# Reshaping a minibinder for bacterial HU, swap by swap

The target is the bacterial DNA-binding protein HU.

Target sequence: MNKTELIEALAAQAGLSKADAGRAVEALFGDEGLIAGTLRKGDRVQITGFGTFVARKREARTGRDPRTGGEIQISAANVPAFKPGQALKDALN

Starting minibinder: SERELWAELFREAFEEALRIWRENGKKSLEDFLDIARSVFESRVKDDEAEIEFELLLASMQELYEEYGPGDDPDQLEIFIIQAFRAELKEFLSQ

The predicted pose of the binder on its target:
């Protein structure tokens, strides 16, 4: 299921127009949406029973190249992750 | 502290995952991360600890994508050990 198919399914299941479902999906999952925006602020998006979207900033630092043993520069990054909730895991099994 | 307790749990899960991964032939980073995730989930039922462990594993995956040694099993093992130690040190500094 891709984004277009998700929008159509959401519209049907929630009783929304495709336009309204499209706006809702973009508001949640878009680059300027609620999930990305919340994670950029250092906050979580927790959906109890489903899971938690999180991110952590990794600071720039030096590390070791495992091939050569030489020093390398590791850039800063904001590392995203998702932790599935127990109810979701149970629903899949 | 709670962070120190979690770090010990992370280390214990890492060591068991490394043992299993070695026994399974050192196949890939993805296999190691799957094993580590499974071991940790079997031992720890704390949502916050699981989130922090998942973040640690995610950071190892990103480091691999930037600086990883490819498919050589011995170089991959060195990478996994060094990356985990670095991430655990960072976790404890917070």

Every structure and outcome here comes from a computer model's view of the interface, and none has been confirmed by experiment.

## Step 1: E48W

With E48W, the binder comes out behind the starting design, our first baseline, in the prediction. Glu48, on binder helix 3, forms a salt bridge with target Arg44. Tryptophan replaces that negative charge with a bulky neutral ring, which may be the problem, although the model cannot place this variant reliably enough to show new contacts. Glu48 stays.

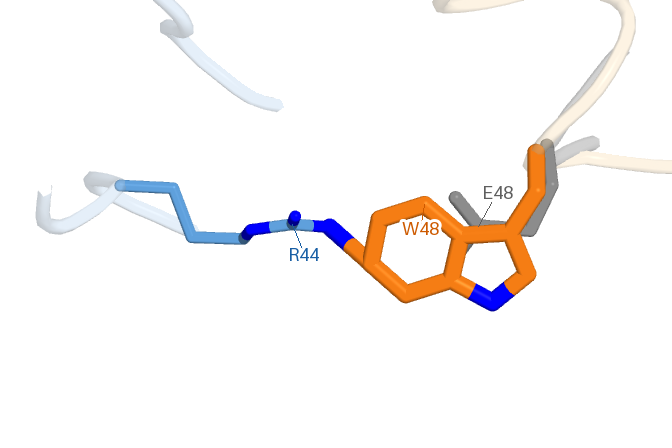
E48W beside target Arg44, with the old side chain in gray, the new one in orange and the target in blue. Each close-up shows one of several predicted models, with close polar atoms joined by dashes; the text counts only contacts that most of the models share.

## Step 2: I51E and L55F

Together, I51E and L55F are predicted to weaken binding. On binder helix 3, Ile51 rests against target Arg44, Val54 and Lys83, while Leu55 covers target Val54, Ala55, Arg56 and Ala81. A charge or a large ring could disturb this snug packing, but the new complex is too uncertain to tell which. Neither swap is kept.

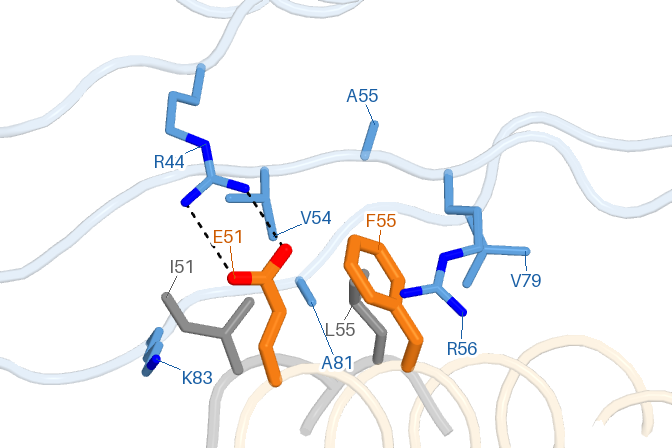
I51E and L55F with target Arg44, Val54, Ala55, Arg56, Val79, Ala81 and Lys83.

## Step 3: Q75Y

Computed binding goes up sharply with Q75Y. On binder helix 4, both the old glutamine and the new tyrosine lie against target Arg67, but an aromatic ring probably offers arginine a broader, firmer surface. Elsewhere, binder Glu66 gains contact with target Ile74 and hydrogen bonds to target Ser75, while binder Tyr67 loses its hydrogen bond to the backbone of target Gln73. This design becomes the baseline.

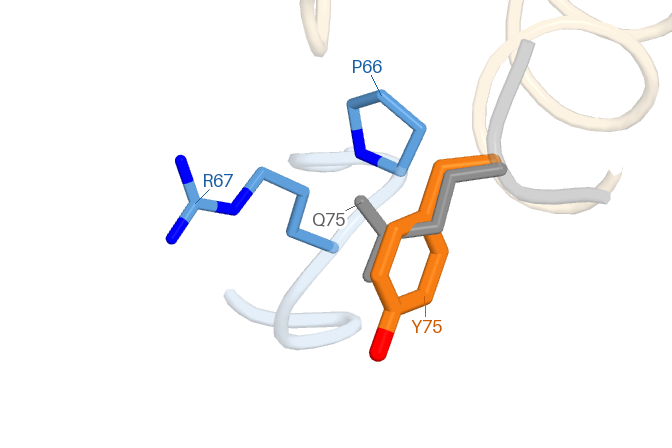
Q75Y beside target Pro66 and Arg67.

## Step 4: E52K and E54P

The pair E52K and E54P lands far behind in the prediction. Binder Glu52 forms a salt bridge with target Arg56, whereas binder Glu54 only grazes target Ala81 and Phe82. Lysine could repel the arginine, and proline could kink helix 3. With no dependable structure for the variant, either explanation remains possible, and both swaps are dropped.

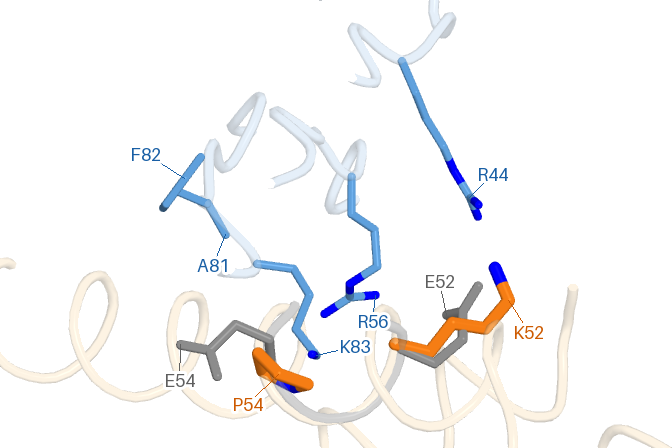
E52K and E54P with target Arg44, Arg56, Ala81, Phe82 and Lys83.

## Step 5: E54Y

E54Y leaves computed binding about level. Where the glutamate on binder helix 3 skims target Ala81 and Phe82, tyrosine settles against target Lys83 and Pro84. The added contact brings no clear benefit, so the baseline keeps Glu54.

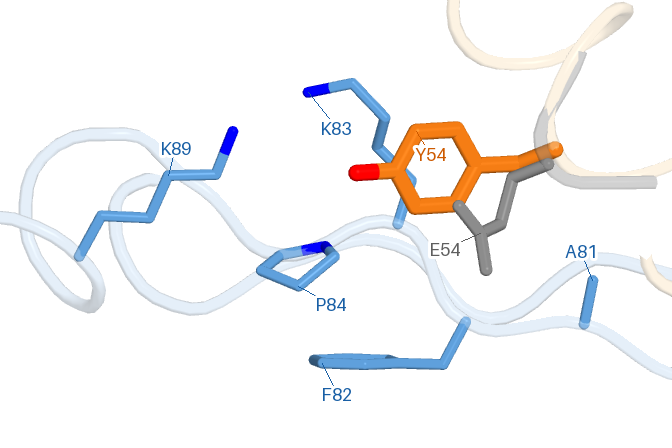
E54Y with target Ala81, Phe82, Lys83, Pro84 and Lys89.

## Step 6: L55I

L55I is predicted to weaken binding. Isoleucine still meets target Val54 and Arg56 but loses leucine's contact with target Ala55. Binder Leu63 also leaves target Ile74, and binder Arg3 ends up near the similarly charged target Arg56. Isoleucine is as hydrophobic as leucine but branches closer to the backbone, so shape seems to matter here. Leu55 is retained.

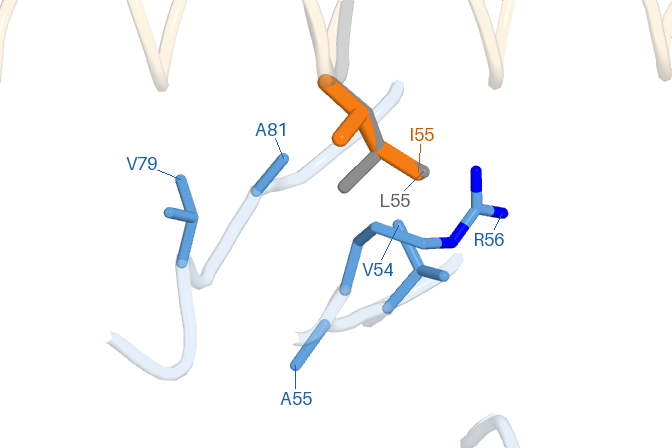
L55I among target Val54, Ala55, Arg56, Val79 and Ala81.

## Step 7: W6F and Y75Q

Combining W6F with Y75Q sends computed binding steeply down. Position 6, on binder helix 1, has no lasting contact with HU in either form. Binder Gln75 still touches target Arg67, but binder Glu66 loses its links to target Ile74 and Ser75. This mirrors step 3 and points to the missing tyrosine, though W6F could also affect the binder's fold. The baseline stands.

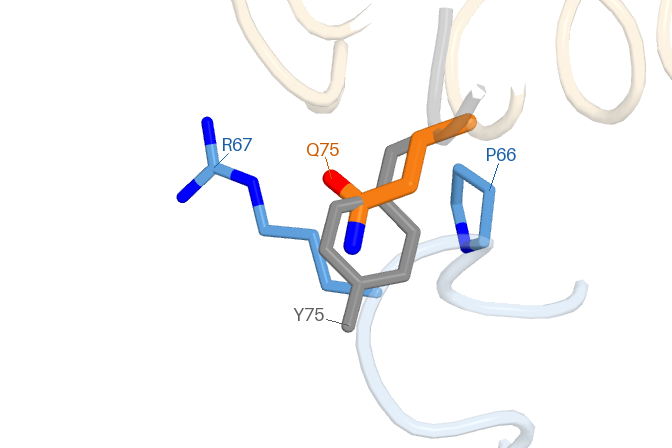
Y75Q beside target Pro66 and Arg67.

## Step 8: I51E and E90Q

The design with I51E and E90Q comes out behind in the prediction. Binder Glu51 forms a salt bridge with target Arg44 and touches target Thr52, Val54 and Lys83, but binder Glu48 loses its own bridge to that arginine. On helix 4, binder position 90 goes from brushing target Arg61 to hydrogen bonding with the backbone of target Lys57 and Glu59. Plausibly, trading one bridge for another cannot repay the loss of hydrophobic Ile51. Both swaps are set aside.

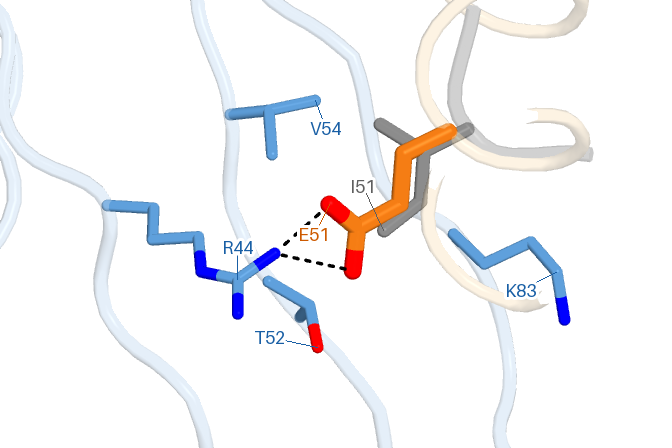
I51E with target Arg44, Thr52, Val54 and Lys83.

## Step 9: P69K and A86G

Computed binding falls with P69K and A86G. Pro69, in a binder loop, nestles against target Pro66 and Arg67, whereas lysine hardly reaches that arginine. Binder position 86 stays at the fringe of target Arg61. Lost proline packing or a helix 4 loosened by glycine could be responsible, and neither swap goes forward.

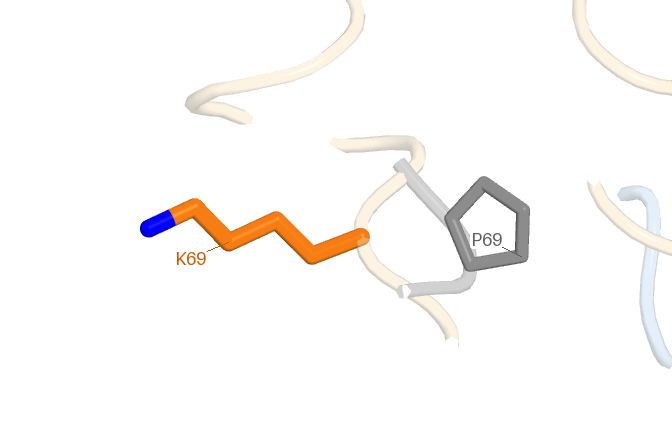
P69K, with the old binder laid onto the new pose and no target residue near enough to draw.

## Step 10: F79R

F79R is predicted to weaken binding greatly. Phe79, on binder helix 4, sits against target Pro66, but arginine finds no steady partner. Binder Pro69 also lets go of target Pro66 and Arg67, suggesting that the aromatic ring helps hold this target loop. New contacts, from binder Gln82 to target Pro66 and binder Glu90 to target Arg61, do not compensate. Phe79 stays.

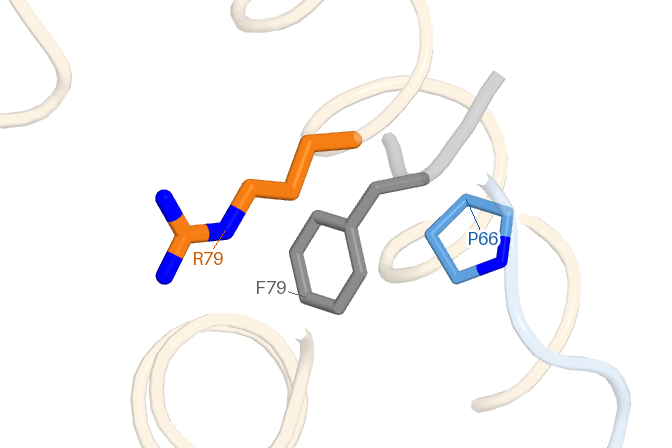
F79R beside target Pro66.

## Step 11: P69V and Y75D

With P69V and Y75D, the design falls far behind in the prediction. In the baseline, binder Pro69 touches target Pro66 and Arg67, and binder Tyr75 leans on the same arginine. Removing both rings probably undermines that grip, although the model offers no trustworthy arrangement to inspect. The pair is discarded.

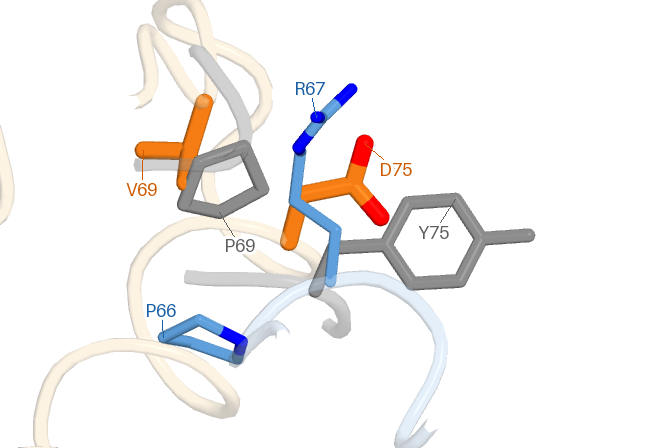
P69V and Y75D with target Pro66 and Arg67.

## Step 12: E87F

Computed binding goes down with E87F. Glu87, on binder helix 4, gives up a salt bridge with target Arg61, and the phenylalanine lies against target Arg58 instead. Among other shifts, binder Leu63 loses contact with target Arg58, and binder Glu66 with target Ile74. An acid appears to suit this arginine-rich spot better than a ring, and Glu87 remains.

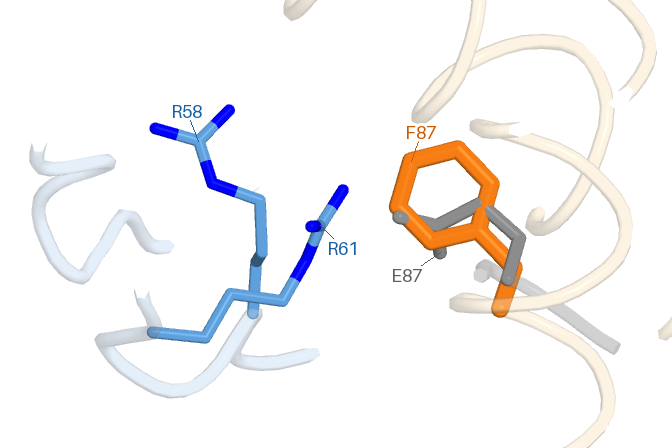
E87F with target Arg58 and Arg61.

## Step 13: I51K

I51K brings a large drop in predicted binding. The lysine touches target Thr52 and Lys83, but loses isoleucine's contact with target Val54 and puts a positive charge near target Arg44. Repulsion on top of poorer packing is the likely cause. Both designs with glutamate here also trailed, consistent with a preference for a nonpolar side chain. The baseline keeps Ile51.

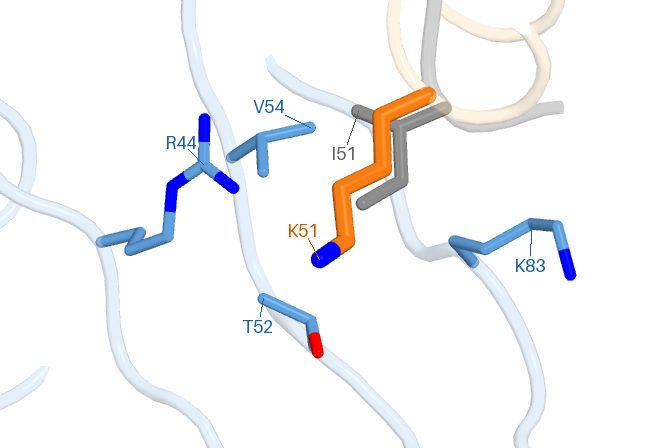
I51K among target Arg44, Thr52, Val54 and Lys83.

## Step 14: A86P

The prediction is essentially unchanged by A86P. Proline, on binder helix 4, makes fuller contact with target Arg61 than alanine does, and binder Tyr75 picks up target Pro66. However, binder Glu66 loses its salt bridge to target Arg58, and binder Glu90 nears another acid, target Glu59. The gains and losses may cancel, and the swap is not adopted.

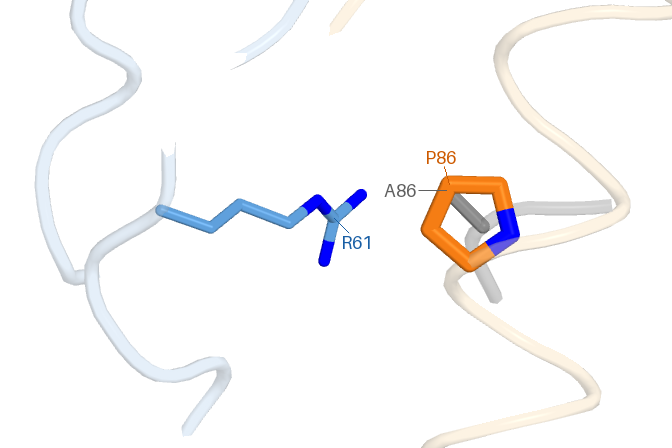
A86P beside target Arg61.

## Step 15: L55I and Y75R

Pairing L55I with Y75R lowers computed binding substantially, and the model settles on no reliable complex. Binder Leu55 normally covers target Val54, Ala55 and Arg56, and binder Tyr75 meets target Arg67. Since L55I alone costs less in step 6, placing one arginine against another probably adds to the damage. Neither swap is kept.

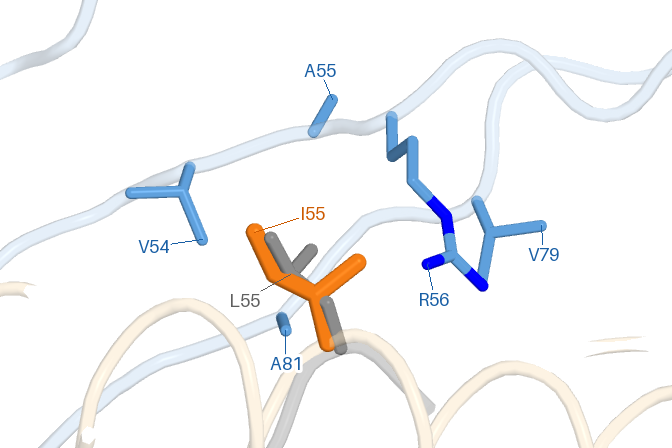
L55I with target Val54, Ala55, Arg56, Val79 and Ala81.

## Step 16: S59D and E62M

Together, S59D and E62M are predicted to strengthen binding. On binder helix 3, Ser59 only brushes target Arg58 and Val79, while aspartate presses against both and forms a salt bridge with the arginine. Binder Met62 keeps glutamate's contact with target Val79 and offers it a more hydrophobic partner. Either swap, or both, could explain the gain. Binder Glu66 loses its links to target Ile74 and Ser75, so these seem dispensable. Both swaps enter the baseline.

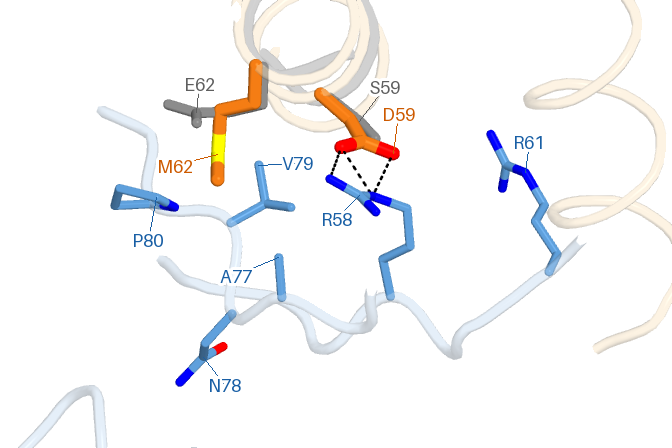
S59D and E62M with target Arg58, Arg61, Ala77, Asn78, Val79 and Pro80.

## Step 17: L56F

L56F roughly ties with the new baseline in the prediction. At this position on binder helix 3, leucine and phenylalanine alike make only glancing contact with target Arg56, so the ring seems to add little. Binder Gly68 loses a backbone hydrogen bond to target Arg67 at no evident cost. Leu56 stays.

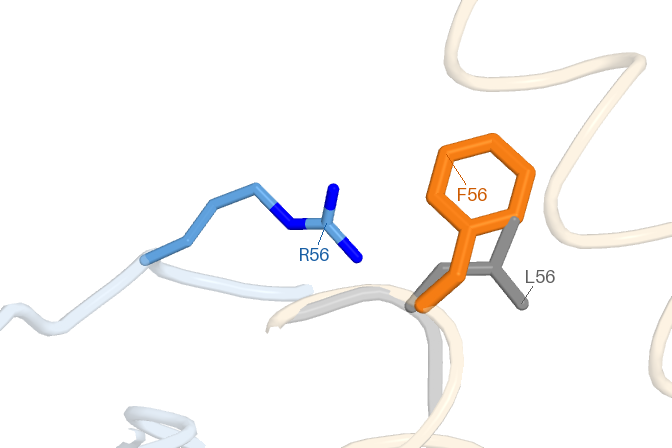
L56F beside target Arg56.

## Step 18: Y75D and I78H

Computed binding declines with Y75D and I78H. On helix 4, binder position 75 still touches target Arg67, and binder position 78 still touches target Pro66. However, hydrogen bonds disappear between binder Gly68 and target Arg67, and between binder Gln82 and the backbone of target Arg64. The more polar pair may cradle this loop less well, though their effects cannot be separated. The baseline is unchanged.

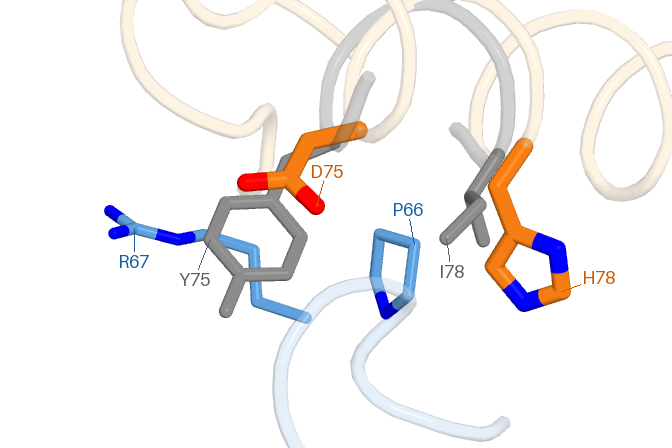
Y75D and I78H with target Pro66 and Arg67.

## The final design

The best design overall comes from step 16. It carries Q75Y, S59D and E62M, and comes out far ahead of the start in the prediction, with a confidently modelled interface.

Final sequence: SERELWAELFREAFEEALRIWRENGKKSLEDFLDIARSVFESRVKDDEAEIEFELLLADMQMLYEEYGPGDDPDYLEIFIIQAFRAELKEFLSQ

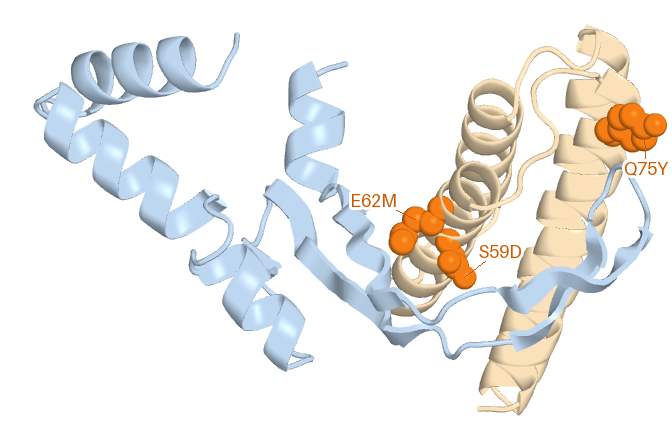
The whole final complex, with HU in pale blue, the binder in pale orange and the side chains from S59D, E62M and Q75Y as orange spheres.

## What HU wants from a binder

Around target Pro66 and Arg67, the predictions favor rings and nonpolar surfaces. Binder Tyr75 and Phe79 have the clearest support, each from a single swap with a large effect. Binder Pro69 and Ile78 join the same cluster, though they are tested only in pairs.

Along the target's strands, the predictions favor well-fitted hydrophobic side chains on binder helix 3: Ile51 and Leu55 over target Val54, and possibly Met62 against target Val79. Acids complete the interface, with binder Glu48 facing target Arg44, binder Glu87 facing target Arg61 and, on evidence from paired swaps, binder Glu52 and Asp59 facing target Arg56 and Arg58.

The predictions argue against positive charges beside HU's arginines, charged replacements at binder positions 51, 75 and 79, aromatic replacements for binder Glu48 or Glu87, and even isoleucine in place of binder Leu55. Extra bulk at the margins, at binder positions 54 and 56, leaves computed binding about where it is.